Side-chain edits in a nanobody designed against PCu(A)C

The target is the copper chaperone PCu(A)C from Guyparkeria.

Target sequence: MQAAELQVSEPWVALAPPGAHATAGFMELHNPGDEPVDLVAADADGFDAVELHRSVNENGMHRMIEQERITVPAGGSVRLAPGGYHVMLIGIQRELAEGENVTLELTLADGSRQTVDAPVTPRGQAMGSHDSGHGHEH

Starting nanobody, numbered sequentially rather than by an antibody scheme: EVQLVESGGGLVQPGGSLTLSCAASGFTIGGWSSAWYRQAPGKKRELVAFILGGGFIMYMDSVKGRFTISRDNAKNSVYLQMNSLRAEDTAVYYCAAVTNQKYSVSWGQGTLVTVSS

Every structure and outcome here is a computer prediction, and none has been measured.

The first mutant carries F56L, which is computed to be favorable. In the binder's CDR2 loop, Phe56 lies against the target's Ala24, Met64, His86 and Met88, and leucine keeps only Met64 and His86. Those residues sit on strands, which may leave little give for a rigid ring, so a smaller hydrophobic side chain could fit better while touching less. This mutant becomes the working design, the best so far, on which each new edit is made and judged.

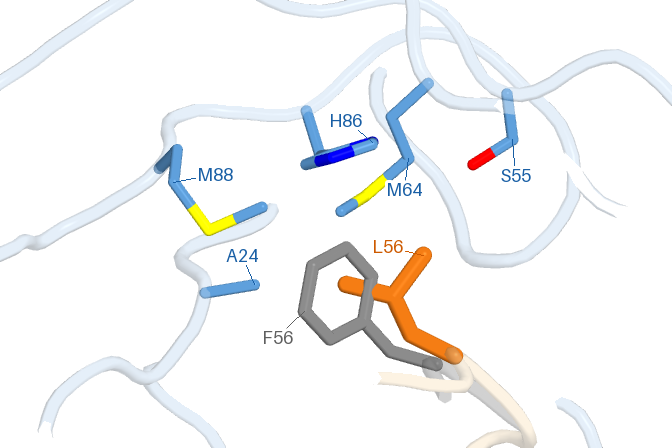
F56L, with the old side chain in gray, the new one in orange, and target residues Ala24, Met64, His86 and Met88 in blue. Only one of the repeated predictions is pictured each time, with dashes for its possible hydrogen bonds; some don't hold up in repeat predictions, and the text doesn't count them.

Next door in CDR2, I57P is predicted to stabilize the complex. Proline rests on the target's His62, just as isoleucine does, but the pose shifts: binder Leu52 now reaches target Ala24, and binder Met60 meets target His21. Proline restricts the backbone, so the benefit may come from how it shapes the loop. The edit joins F56L in the working design.

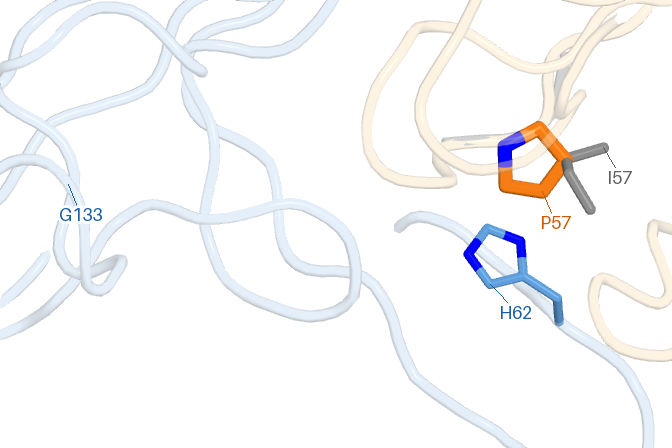
I57P beside the target's His62 and Gly133.

With Y103G, in CDR3, the modelled interface improves. The binder's Tyr103 leans on target Leu15 and Glu98, whereas glycine only grazes Leu15 and Pro122, and the nanobody settles into a new position. Losing contact does not itself explain a gain. Perhaps the ring obstructs a better seating, or glycine lets the loop bend more comfortably. The working design is now F56L/I57P/Y103G.

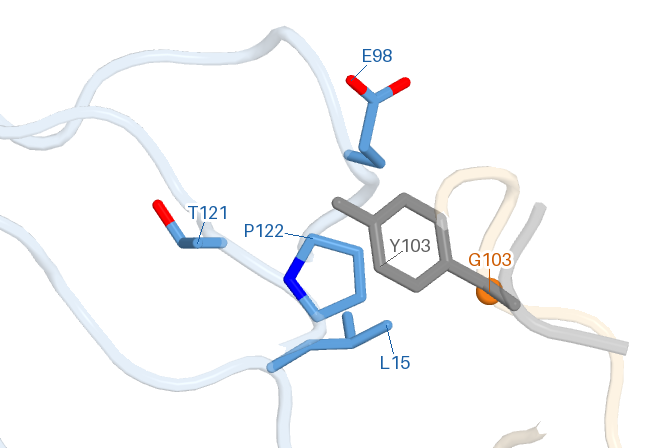
Y103G with target residues Leu15, Glu98, Thr121 and Pro122.

F50L, in CDR2, sends computed binding sharply down. The binder's Phe50 covers Pro17 and Ala20 on a target loop, and leucine reaches only Pro17. That proline also gains contact with binder Ser33 and loses it with binder Leu47. Aromatic faces tend to pair well with proline rings, and leucine probably cannot supply the broad, flat surface this loop needs. Phe50 stays.

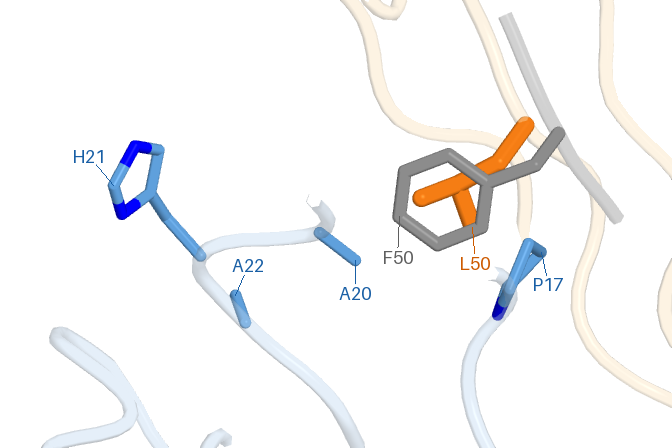
F50L next to Pro17, Ala20, His21 and Ala22 of the target.

Back at binder position 57, P57V is predicted to destabilize the complex. Valine gives up proline's contact with target His62 and merely brushes Met64. The pose changes, and binder Leu47 comes away from target Pro17. Since isoleucine and valine both fall short of proline, the likelier asset here is the constrained backbone, which an ordinary hydrophobic residue cannot provide. The working design keeps Pro57.

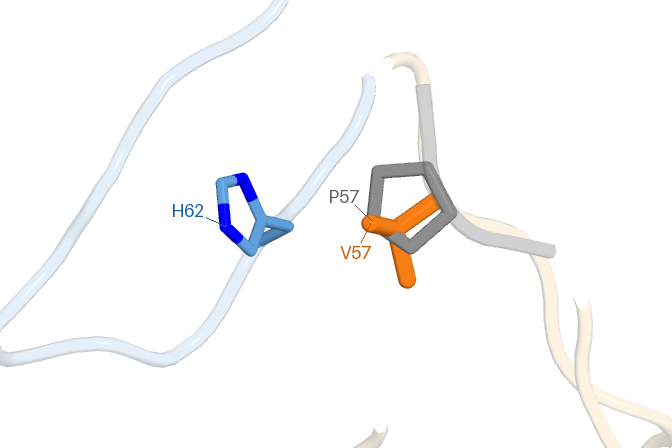
P57V and the target's His62.

The CDR3 edit Q101Y leaves computed binding about where it was. The binder's Gln101 skims target Glu98, Pro122, Arg123 and Gln125, and tyrosine finds no lasting partner. As the pose adjusts, binder Val98 picks up target Leu15 and Pro17, while the backbone of binder Gly30 loses its hydrogen bond to target Arg123. These changes may cancel, or may each matter little. The edit is not carried forward.

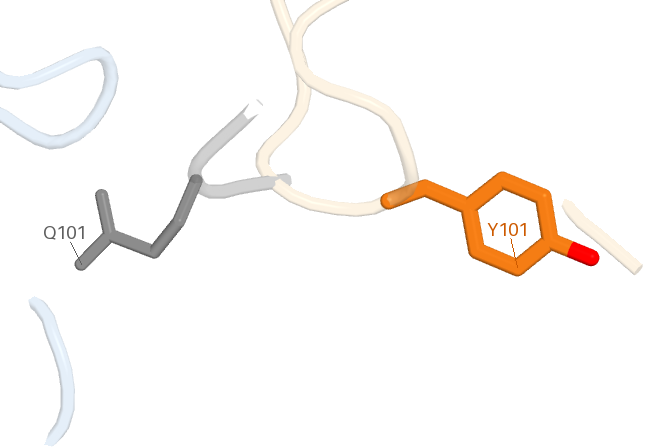
Q101Y, with the old binder laid onto the new pose and no target residue near enough to draw.

G54A, in CDR2, is computed to be unfavorable. The binder's Gly54 sits at the edge of contact with target Pro82 and Gly124. Alanine presses against Phe26 and Pro82, but the nanobody moves and its Leu47 loses target Pro17. Even a methyl group may disturb a loop shape that relies on glycine's backbone freedom, at a cost the added packing does not repay. Gly54 is retained.

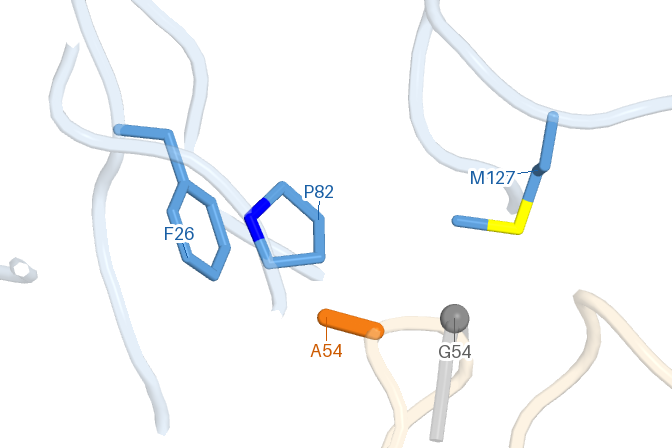
G54A among target residues Phe26, Pro82 and Met127.

Removing a CDR3 side chain with Q101G is predicted to be harmless, though no help. Glutamine's faint contacts give way to a hydrogen bond between the backbones of binder Gly101 and target Glu98, and binder Val98 meets target Pro17. A new hydrogen bond need not bring a net gain, since exposed backbone groups can already bond with water. The working design is unchanged.

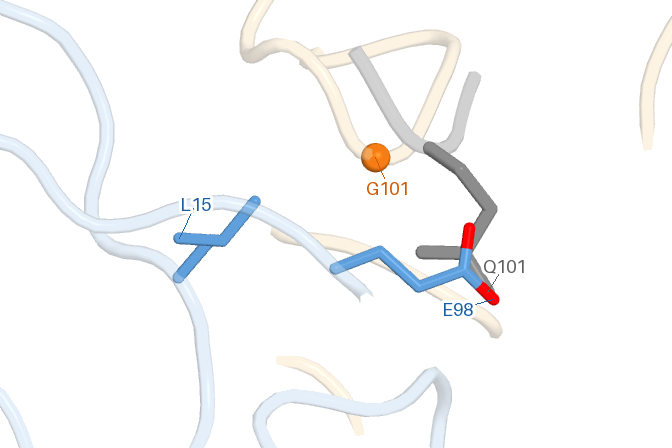
Q101G near target Leu15 and Glu98, with the old binder laid onto the new pose.

L56F restores the starting residue in CDR2, and the modelled interface deteriorates badly. In the working design, Leu56 rests on target His86 alone. Phenylalanine adds Met64 and Met88, yet binder Leu47 parts from target Pro17. The ring thus touches more and fares worse both with and without I57P/Y103G, which suggests that its bulk keeps the rest of the binder from seating well. Leu56 remains.

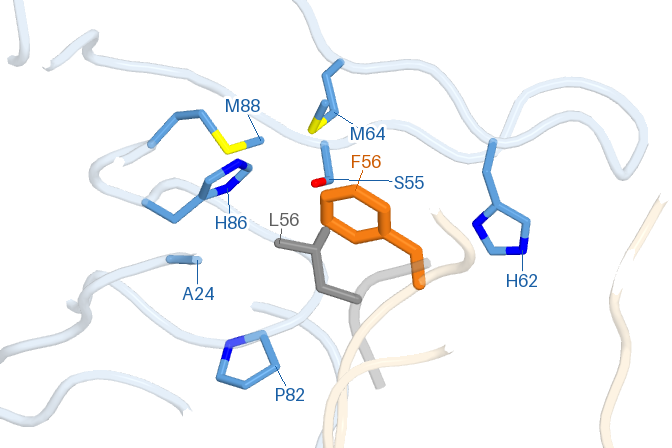
L56F with surrounding target residues, including Met64, His86 and Met88.

Also in CDR2, G53Y is predicted to be harmful. The binder's Gly53 makes only glancing contact with target Trp12, Ala14, Pro82 and Gly124. Tyrosine lies against Trp12 and Arg123, and the hydrogen bond from binder Gly30 to that arginine disappears. Q101Y loses the same bond without a net penalty, so crowding or strain in CDR2 may be the larger problem. The edit is dropped.

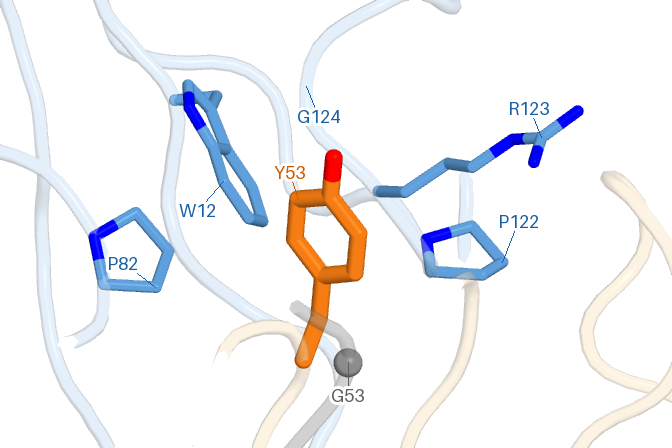
G53Y with the target's Trp12, Pro82, Pro122, Arg123 and Gly124.

One residue along, G54K is computed to be strongly unfavorable. Lysine loses glycine's light touch on target Pro82 and Gly124 and forms no stable contact of its own. The pose shifts, binder Ser33 loses its hydrogen bond to the backbone of target Leu15, and binder Leu52 leaves target Ala16. Alanine is also unfavorable here, so charge is unlikely to be the whole reason. The position seems to suit having no side chain, and it stays glycine.

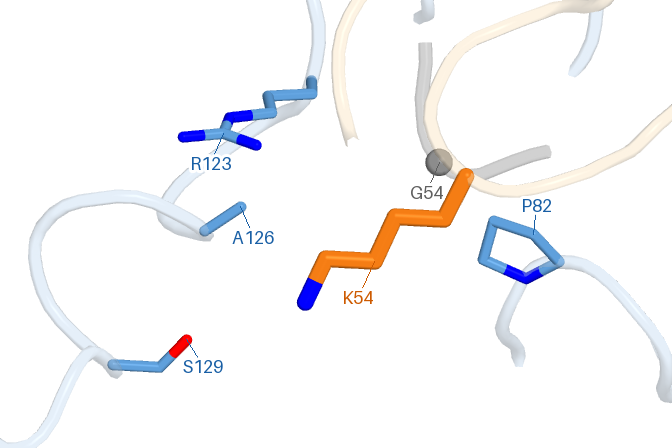
G54K alongside target residues Pro82, Arg123, Ala126 and Ser129.

In CDR3, N100H makes no appreciable difference to the modelled interface. Asparagine and histidine both just reach the target's Pro122. A polar swap at the rim has little to disturb, which fits the result, and the working design keeps Asn100.

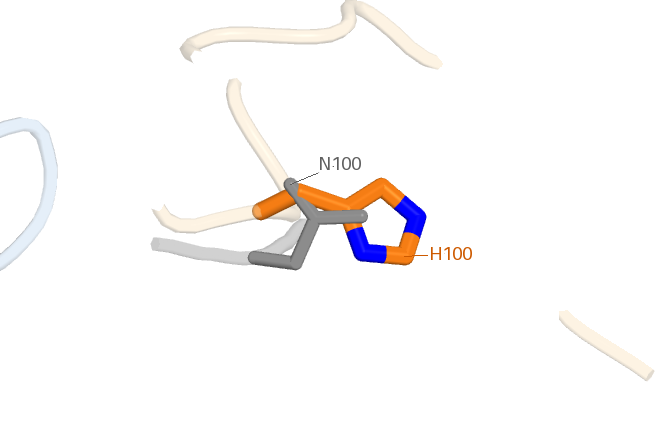
N100H, with no target residue close enough to be shown.

At the same position, N100M is computed to be neutral. Methionine turns the slight touch on target Pro122 into real packing, and binder Val98 gains contact with target Pro17. The contacts do not explain why this extra hydrophobic packing earns nothing. The edit is set aside.

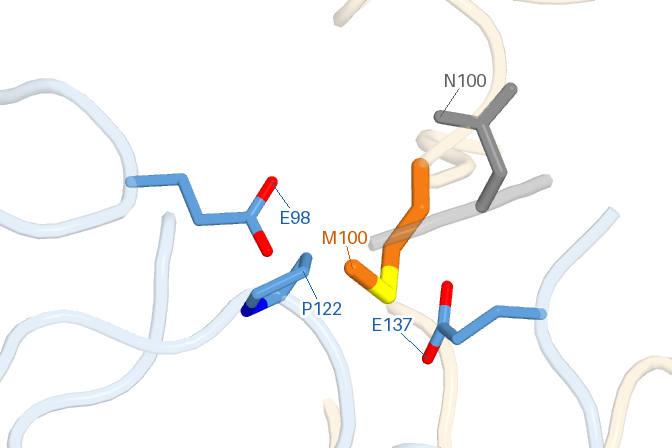
N100M with Glu98, Pro122 and Glu137 of the target.

Q101N shortens a CDR3 side chain by one carbon, and computed binding holds level. Asparagine still grazes target Glu98, Pro122 and Arg123, though no longer Gln125. With tyrosine, glycine and asparagine all performing like glutamine, this binder side chain appears to contribute little. Gln101 is left in place.

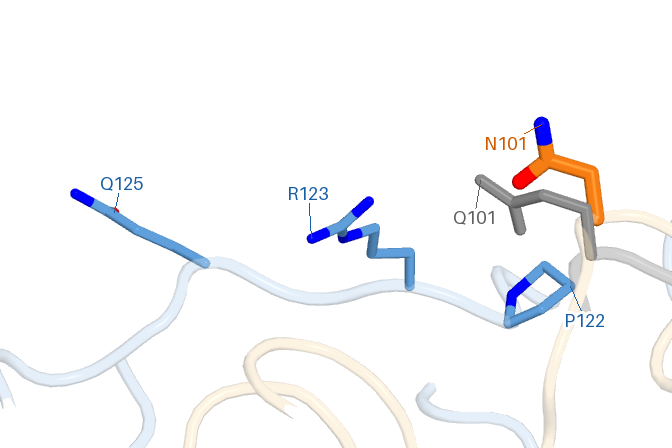
Q101N near the target's Pro122, Arg123 and Gln125.

G30Y, in CDR1, is predicted neither to stabilize nor to destabilize the complex. The binder's hydrogen bond to target Arg123 comes from the backbone and survives the edit, while the new ring lies against target Asp131. That residue is in the polar stretch near the end of the target chain, which may be too mobile to offer much grip. The edit is not kept.

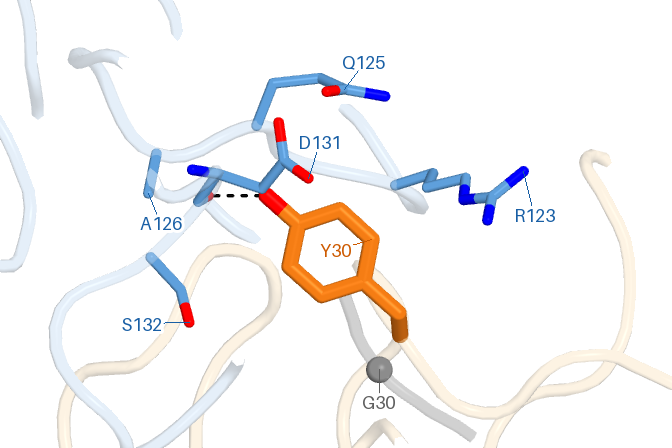
G30Y with nearby target residues, including Arg123, Gln125 and Asp131.

The best design overall is F56L/I57P/Y103G. Its predicted binding is far better than that of the starting nanobody, and its interface is modelled with confidence.

Final sequence: EVQLVESGGGLVQPGGSLTLSCAASGFTIGGWSSAWYRQAPGKKRELVAFILGGGLPMYMDSVKGRFTISRDNAKNSVYLQMNSLRAEDTAVYYCAAVTNQKGSVSWGQGTLVTVSS

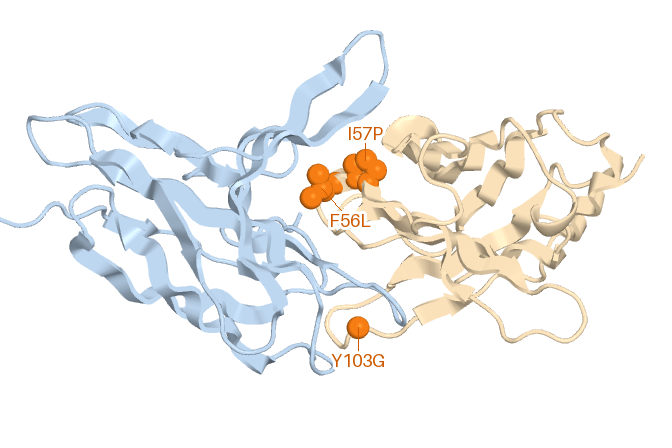
The whole final complex, with the target in pale blue, the binder in pale orange and the F56L/I57P/Y103G positions as orange spheres.

The predictions favor a binder that holds the target's loop from Leu15 to Ala20 with hydrophobic side chains and hydrogen bonds to its backbone. Binder Ala35, Leu47 and Phe50 surround target Pro17, with Leu47 and Phe50 also covering Ala20, and position 50 strongly prefers the aromatic ring to leucine. Binder Ser33 and Tyr37 bond to the target backbone at Leu15 and Pro18. In CDR1, Trp32 lies on target Pro122 and Arg123, while the backbones of Gly30 and Gly31 bond to target Arg123 and Gly124. Of these binder positions only 30 and 50 are varied here, so the roles of the others rest on the modelled structure alone.

Along the target's strands, the predictions favor a compact CDR2. Binder Leu52 and Met58 supply nonpolar packing, position 56 does better with leucine than phenylalanine beside target His86, and position 57 does best with proline against target His62. In CDR3, glycine is preferred to tyrosine at 103, while positions 100 and 101, like 30 in CDR1, accept every substitution tried without benefit.

The edits to avoid are those that add bulk at binder Gly53, Gly54 or Leu56, or remove the ring of Phe50 or Pro57. Several of them add local contact while loosening the hold on the target loop around Pro17, so a new contact is best judged by what happens across the whole modelled interface.